# A minibinder against pyridoxamine 5'-phosphate oxidase

An exposed isoleucine sits at the end of a short helix in pyridoxamine 5'-phosphate oxidase from Promicromonosporaceae. A 67-residue minibinder lays two of its own helices against this target helix and the neighboring loops and strands. All structures here are computed, and every change in binding is a prediction rather than a measurement.

Target sequence: MSTQPQPSQTVLAEEECWELLAGQKIGRLATSVAGEPEIFPVSFAAADQRIFLRTKPGTKLAEVTISPRVAFEVDEIGDTSSWSVVVKGRAQVLERDADLDEARATGLVSYLEDGKTVWVRITPSEVSGRRLVPGEQR

Starting binder: GVDRFFDASKYSDEVVRRLRLLVSLLEYAKAEGADPALIEKLQRNLRYFWEQNFGTTNKEAFYRYIQ

The predicted pose of the binder on its target:
């Protein structure tokens, strides 16, 4: 008989994915224009099953405006377990007052606050997550 | 502005909104004196967007406008 558990991966329920995202502040935004991928570390807030981020005008905003289908990833490496969550969805630069009010209510603080910033909201079409638990050792 | 290069009634509000946003990003970068390489990349992105959504409609005139 085996007394040592093996490493495992479990699929996270969507509700748990959103709970994990709500406890984090930095994620990775993936974009693609004409087949060329880009990855941007971003400060974010998860609220009401949406992702909010702030960014300076520039390449990132142009990319999501051209090709709004994006992916967003967050993970955490822990001593006893690790997890990752991927959100796929559509990014939208927020312009309407009601949308801006919703975004501001998240309380997100931008690390790039030395100039004009723009809000982006990701509306998910797919959320997936996994937890890895290393096997018991020795 | 940019609306003179296309008939807005022929395109979705979303496409027109995205076009206007992209033009404003380029104008902002120029006004801020952004690095020429960033300006060129924004122009390439905008030309790509135009081709994908507007095809050949006033393409040469629009490309001149955003230069």
């Amino acid at each position: 008989m085996s007394t040592q558990p093996q490493p495992s991966q479990t699929v996270l329920a969507e509700e748990e994915c959103w709970e994990l995202l709500a406890g984090q502040k930095i994620g990775r935004l993936a974009t693609s224009v004409a087949g060329e991928p880009e990855i941007f570390p971003v400060s974010f807030a998860a609220a009401d099953q949406r992702i909010f981020l702030r960014t300076k005008p520039g390449t990132k905003l142009a990319e999501v405006t051209i090709s709004p289908r994006v992916a967003f990833e967050v993970d955490e490496i822990g001593d006893t377990s690790s997890w990752s969550v991927v959100v796929k969805g559509r990014a939208q630069v927020l312009e309407r007052d009601a949308d801006l009010d919703e975004a501001r209510a998240t309380g997100l603080v931008s690390y790039l606050e030395d100039g004009k910033t723009v809000w982006v909201r990701i509306t998910p079409s797919e959320v997936s997550g996994r937890r890895l638990v290393p096997g018991e050792q020795r | 502005g940019v609306d003179r290069f296309f008939d807005a009634s022929k395109y979705s509000d979303e496409v027109v909104r995205r076009l206007r946003l992209l033009v404003s990003l380029l104008e902002y970068a120029k006004a801020e004196g952004a690095d020429p390489a960033l300006i060129e990349k924004l122009q390439r992105n905008l030309r790509y967007f135009w081709e994908q959504n507007f095809g050949t409609t006033n393409k040469e005139a629009f490309y001149r406008y955003i230069q």

Each design makes one substitution in the working design, the best-ranked sequence up to that point.

## Around the target helix

Can methionine stand in for phenylalanine? F49M changes a residue on the binder's second helix that rests against the target's Ile66. The design comes out far behind in the prediction, and no reliable bound arrangement emerges. A flexible methionine probably covers the isoleucine less well than a broad, rigid ring.

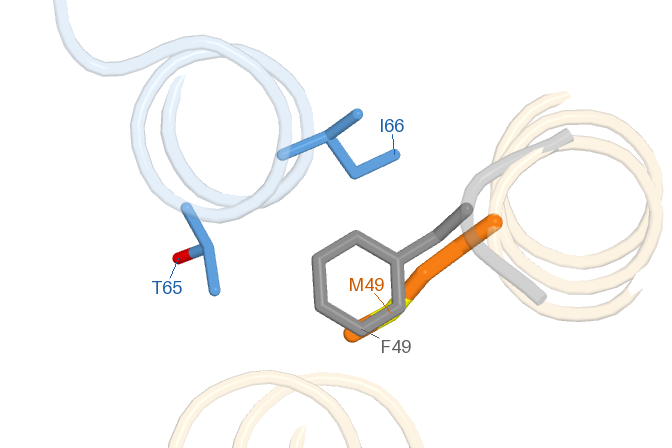
F49M beside the target's Thr65 and Ile66, with the old side chain in gray, the new one in orange and target residues in blue. Throughout, dashed lines are the polar contacts of just the one model drawn; the text follows the consensus of the predictions, so the two can differ.

What does tryptophan do in place of arginine? R18W alters the first helix, where Arg18 lies against the target's Thr65 and hydrogen-bonds to the backbone of Thr65 and Ile66. The prediction puts this design far behind. Its placement on the target is uncertain, perhaps because the bulky ring cannot reach the backbone as a slender, charged side chain can.

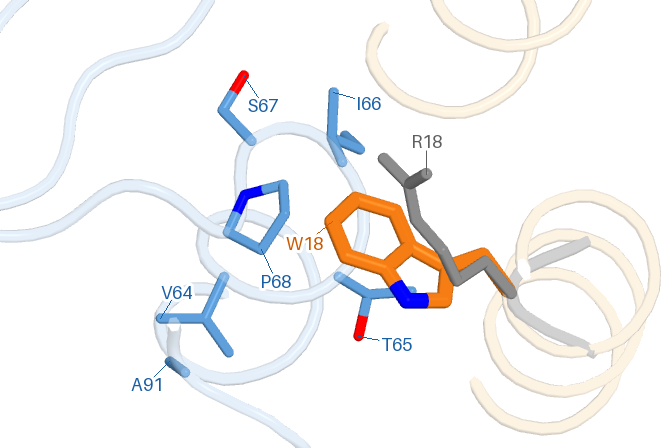
R18W, laid onto the earlier design's pose, near the target's Thr65, Ile66 and Pro68.

Will histidine serve where lysine does? K41H replaces a second-helix residue that touches the target's Thr59 and forms a salt bridge with the target's Glu38. This design falls behind in the prediction, with no dependable pose. Histidine is shorter and mostly uncharged, so it is unlikely to keep the bridge.

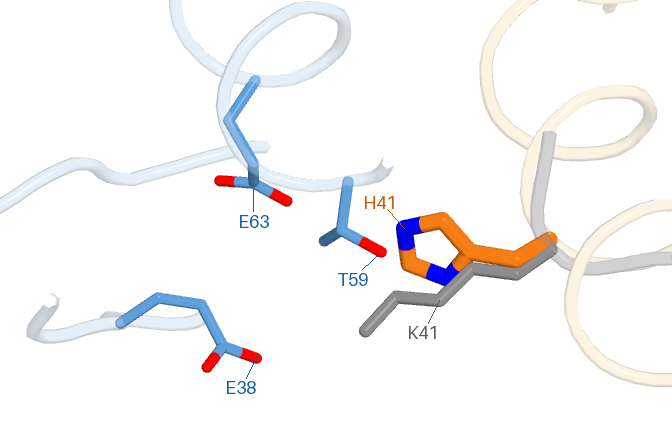
K41H with the target's Glu38, Thr59 and Glu63.

## Along the target from Pro57 to Ile66

How does a negative charge fare at the rim? L38E changes a second-helix leucine that only grazes the target's Thr59. It comes out ahead in the prediction and becomes the working design. The binder's new Glu38 just brushes the target's Gly58 and Thr59, while the binder's Lys41 gains a salt bridge to the target's Glu63. The benefit may be indirect, and a polar residue may also suit this largely exposed spot.

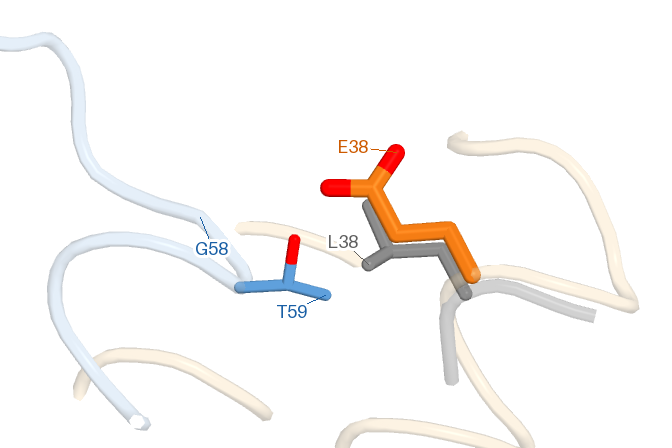
L38E beside the target's Gly58 and Thr59.

What happens with a shorter side chain one turn along? L42V replaces a binder leucine in light contact with the target's Gly58, Thr59 and Ala62. In the prediction, the design lands far behind. Val42 settles against Gly58, and the binder's Lys41 loses its bridge to the target's Glu63, which suggests an unfavorable shift in how the helix sits.

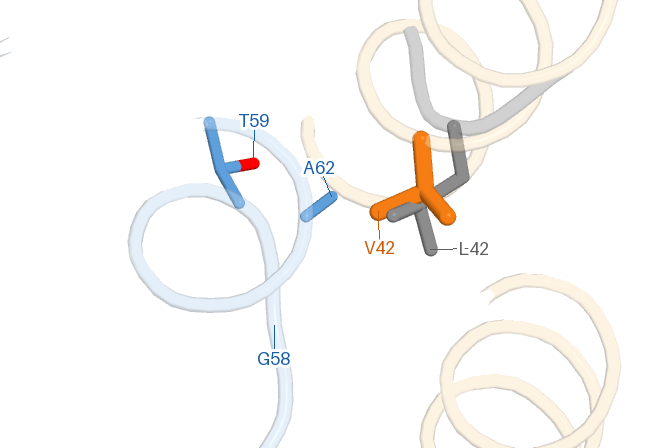
L42V with the target's Gly58, Thr59 and Ala62.

How does an aromatic ring fare at the center? L22Y changes a first-helix leucine nestled against the target's Ala62, Thr65 and Ile66. The design comes out far behind in the prediction. Tyr22 touches the same residues, and the binder's Arg18 and Asn45 gain contacts with the target's Pro68 and Val33, respectively, but the binder's Tyr48 loses Ile66. The larger ring may push the surrounding packing out of place.

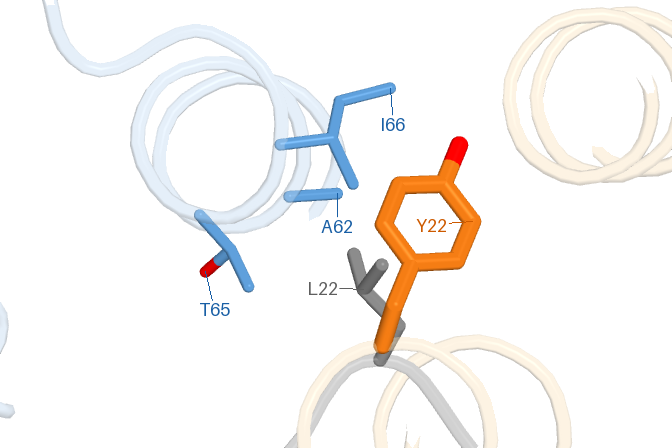
L22Y against the target's Ala62, Thr65 and Ile66.

What about tyrosine on the second helix? L42Y enlarges the leucine that skims the target's Gly58, Thr59 and Ala62. The prediction leaves it far behind the working design and cannot place the binder with confidence. There may be too little room for a ring so near the target's backbone.

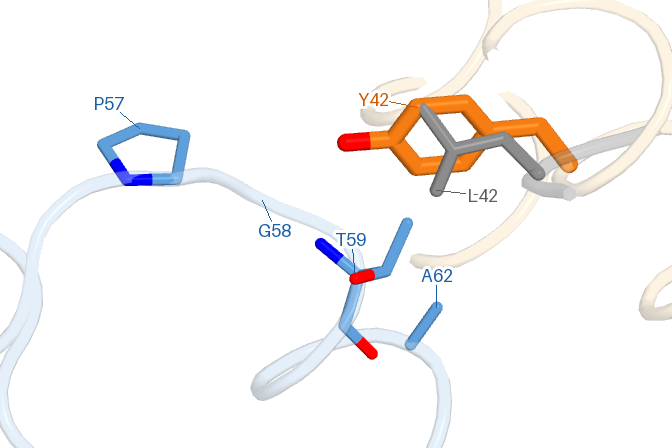
L42Y near the target's Pro57, Gly58, Thr59 and Ala62.

Can glutamine take over a contact with proline? Y28Q replaces the first-helix tyrosine that leans on the target's Pro57. This one finishes behind in the prediction. Gln28 still touches Pro57, so the contacts alone do not explain the result, though aromatic faces generally pair well with proline rings.

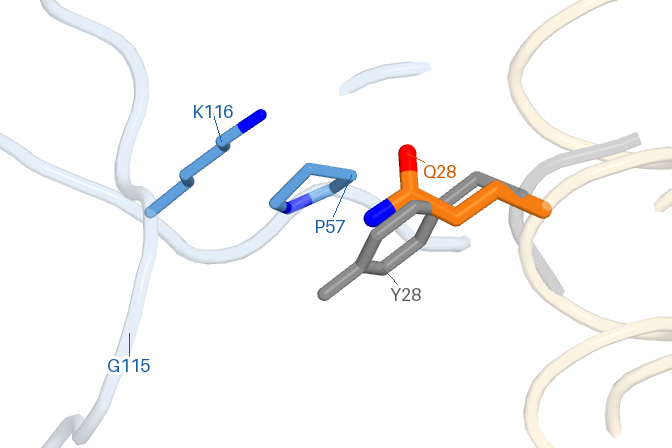
Y28Q with the target's Pro57, Gly115 and Lys116.

## The target's Thr65, Ile66 and Val33

Does it matter which positive residue meets the target's backbone? R18K exchanges the binder arginine that touches Thr65 and hydrogen-bonds to the backbone of Thr65 and Ile66. Lysine comes out ahead in the prediction and is carried forward. It keeps the packing and hydrogen bond at Thr65 but gives up the bond to Ile66. The contacts offer no clear reason for the gain, although the smaller tip may fit more easily.

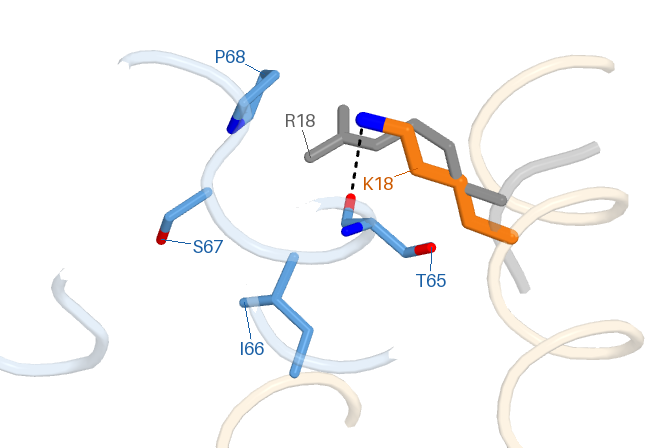
R18K beside the target's Thr65, Ile66, Ser67 and Pro68.

What follows when a small acid replaces a ring? Y48D changes the second-helix tyrosine that covers the target's Val33, Ala34 and Ile66. The design drops far behind in the prediction, and its bound position is unclear. Aspartate is probably too short to span this nonpolar patch, and its charge would be costly to bury there.

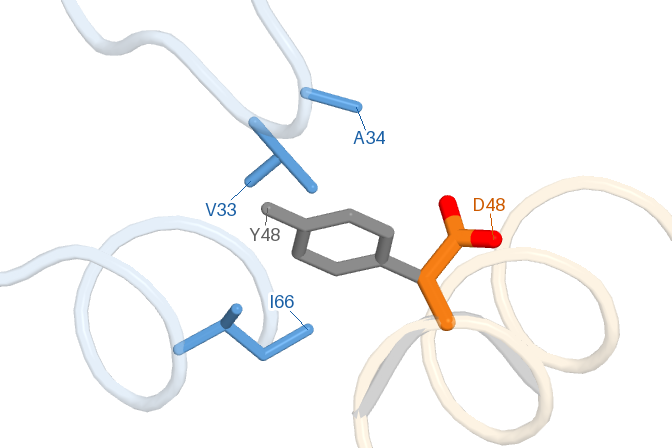
Y48D, laid onto the earlier design's pose, with the target's Val33, Ala34 and Ile66.

How does a nonpolar replacement do there? Y48L puts leucine in place of the same tyrosine over the target's Val33, Ala34 and Ile66. It comes out behind in the prediction. Leu48 only brushes Val33 and Ala34 and no longer meets Ile66, suggesting that the position needs reach as well as hydrophobicity.

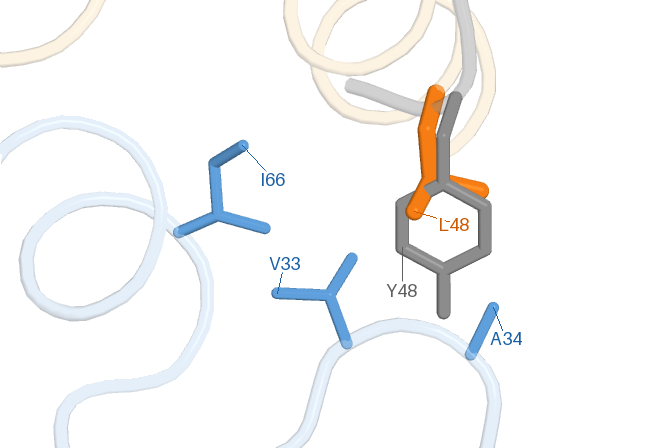
Y48L near the target's Val33, Ala34 and Ile66.

Can a neutral amide do the job of lysine? K18Q replaces the binder residue that rests on the target's Thr65 and hydrogen-bonds to its backbone. The prediction places this design behind. Gln18 keeps the packing but loses the hydrogen bond, so a longer, positively charged donor seems better suited to the carbonyls at the end of the target helix.

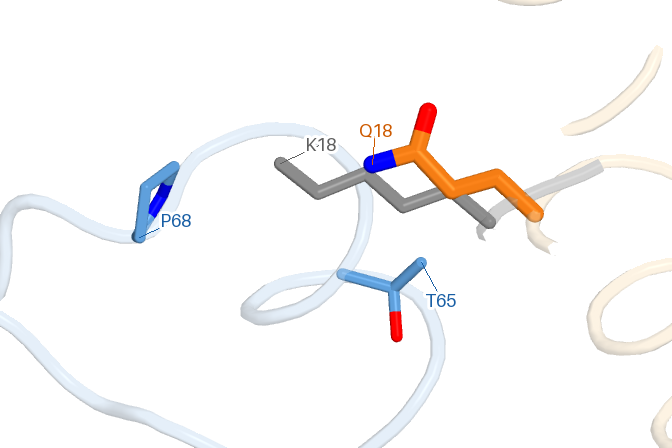
K18Q with the target's Thr65 and Pro68.

How does tyrosine fare at the center now that the binder carries Lys18? L22Y again replaces the leucine lying on the target's Ala62, Thr65 and Ile66. It ends up far behind in the prediction, this time without a trustworthy pose. Crowding is a plausible cause with either neighbor at position 18.

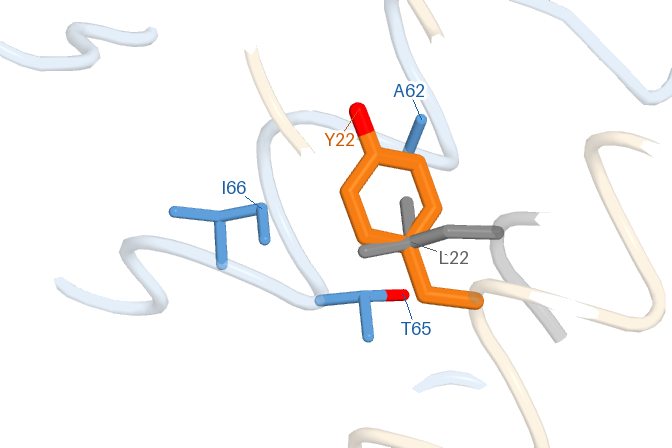
L22Y beside the target's Ala62, Thr65 and Ile66.

## The face of the binder's second helix

What does a large nonpolar residue do at the rim? E38F replaces the binder glutamate that lightly touches the target's Gly58 and Thr59. This design comes out far behind in the prediction, even though Phe38 makes fuller contact with both. Together with the earlier leucine, this suggests that the position favors a polar or acidic side chain over added hydrophobic surface.

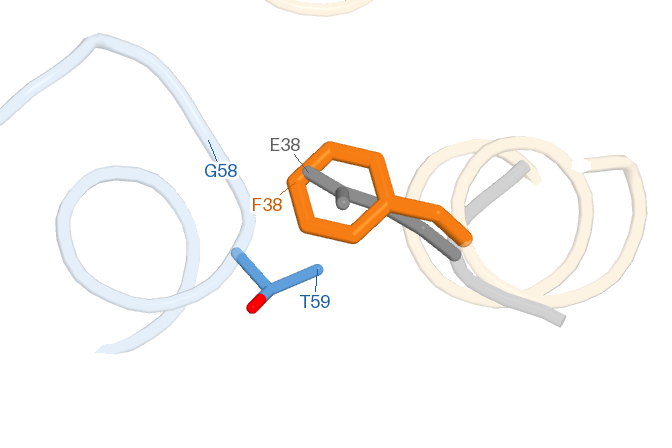
E38F with the target's Gly58 and Thr59.

What if an amide gives way to a hydrocarbon of similar size? N45L changes a binder asparagine that sits against the target's Ile66. The prediction puts it ahead, and Leu45 joins the working design. It keeps Ile66 and also meets the target's Val33 and Glu63. Leucine likely extends the nonpolar packing without the cost of burying an amide.

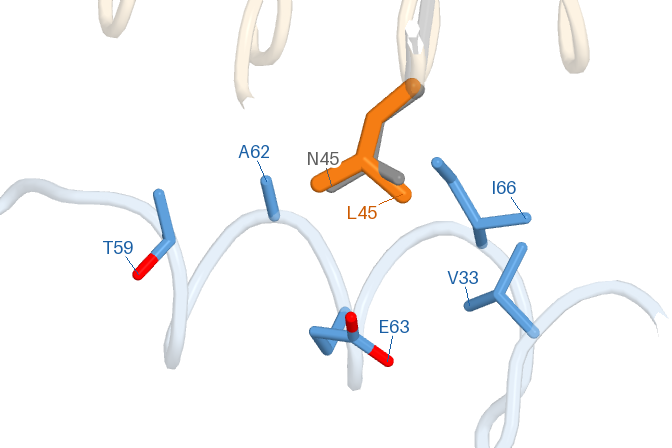
N45L among the target's Val33, Ala62, Glu63 and Ile66.

How does a small polar residue fare at binder position 42? L42T replaces a leucine that now rests on the target's Thr59. The two designs come out about level in the prediction, so Leu42 stays. Thr42 only grazes Thr59. Threonine resembles valine in shape, so size alone cannot explain the earlier valine result; the hydroxyl or the presence of Leu45 may make the difference.

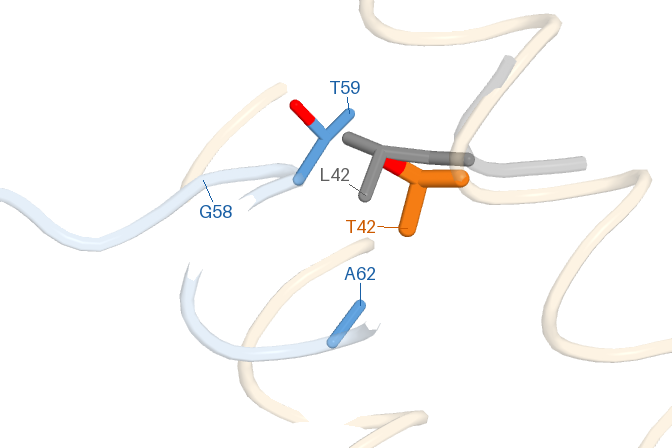
L42T near the target's Gly58, Thr59 and Ala62.

Can asparagine take the place of tyrosine? Y48N changes the binder's ring over the target's Val33, Ala34 and Ile66. The design falls behind in the prediction. Asn48 makes no consistent contact with the target, and the binder's Leu45 loses the target's Val33 and Glu63. The tyrosine appears to support its neighbor's packing as well as supplying its own.

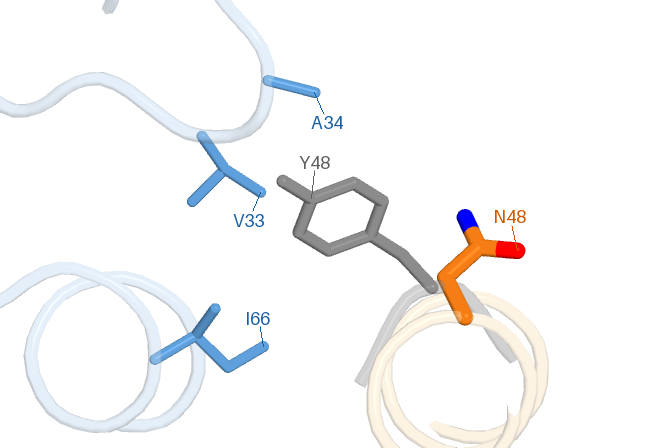
Y48N with the target's Val33, Ala34 and Ile66.

## The whole interface

The best design overall carries L38E, R18K and N45L, and it comes out far ahead of the start in the prediction, with a confidently modelled interface.

Final binder: GVDRFFDASKYSDEVVRKLRLLVSLLEYAKAEGADPAEIEKLQRLLRYFWEQNFGTTNKEAFYRYIQ

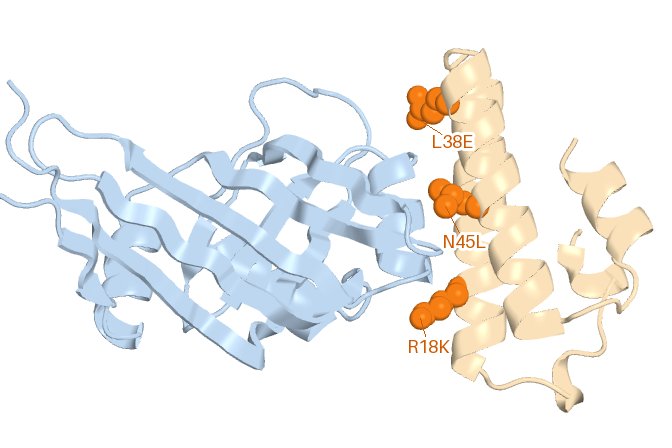
The final complex, with the target in pale blue, the binder in pale orange and the side chains that differ from the start as orange spheres.

The predictions favor a close nonpolar fit around the target's Ile66 and Val33, made by leucines at binder positions 22 and 45 and the aromatic rings of Tyr48 and Phe49. The binder's Tyr28 is preferred to glutamine against the target's Pro57. The binder's Leu21 and Leu25 add packing along the first helix, and its Arg17 pairs with the target's Glu95, though these three positions are not varied here.

Around that core, the predictions favor charged side chains on the binder: lysine at 18 to hydrogen-bond to the target's Thr65 backbone, lysine at 41 to bridge the target's Glu38 and Glu63, and glutamate at rim position 38. Position 42 takes leucine or, at least alongside Leu45, threonine.

They weigh against bulky rings at binder positions 18, 22, 38 and 42, valine at 42, loss of positive charge at 18 or 41, and smaller replacements for the rings at 48 and 49.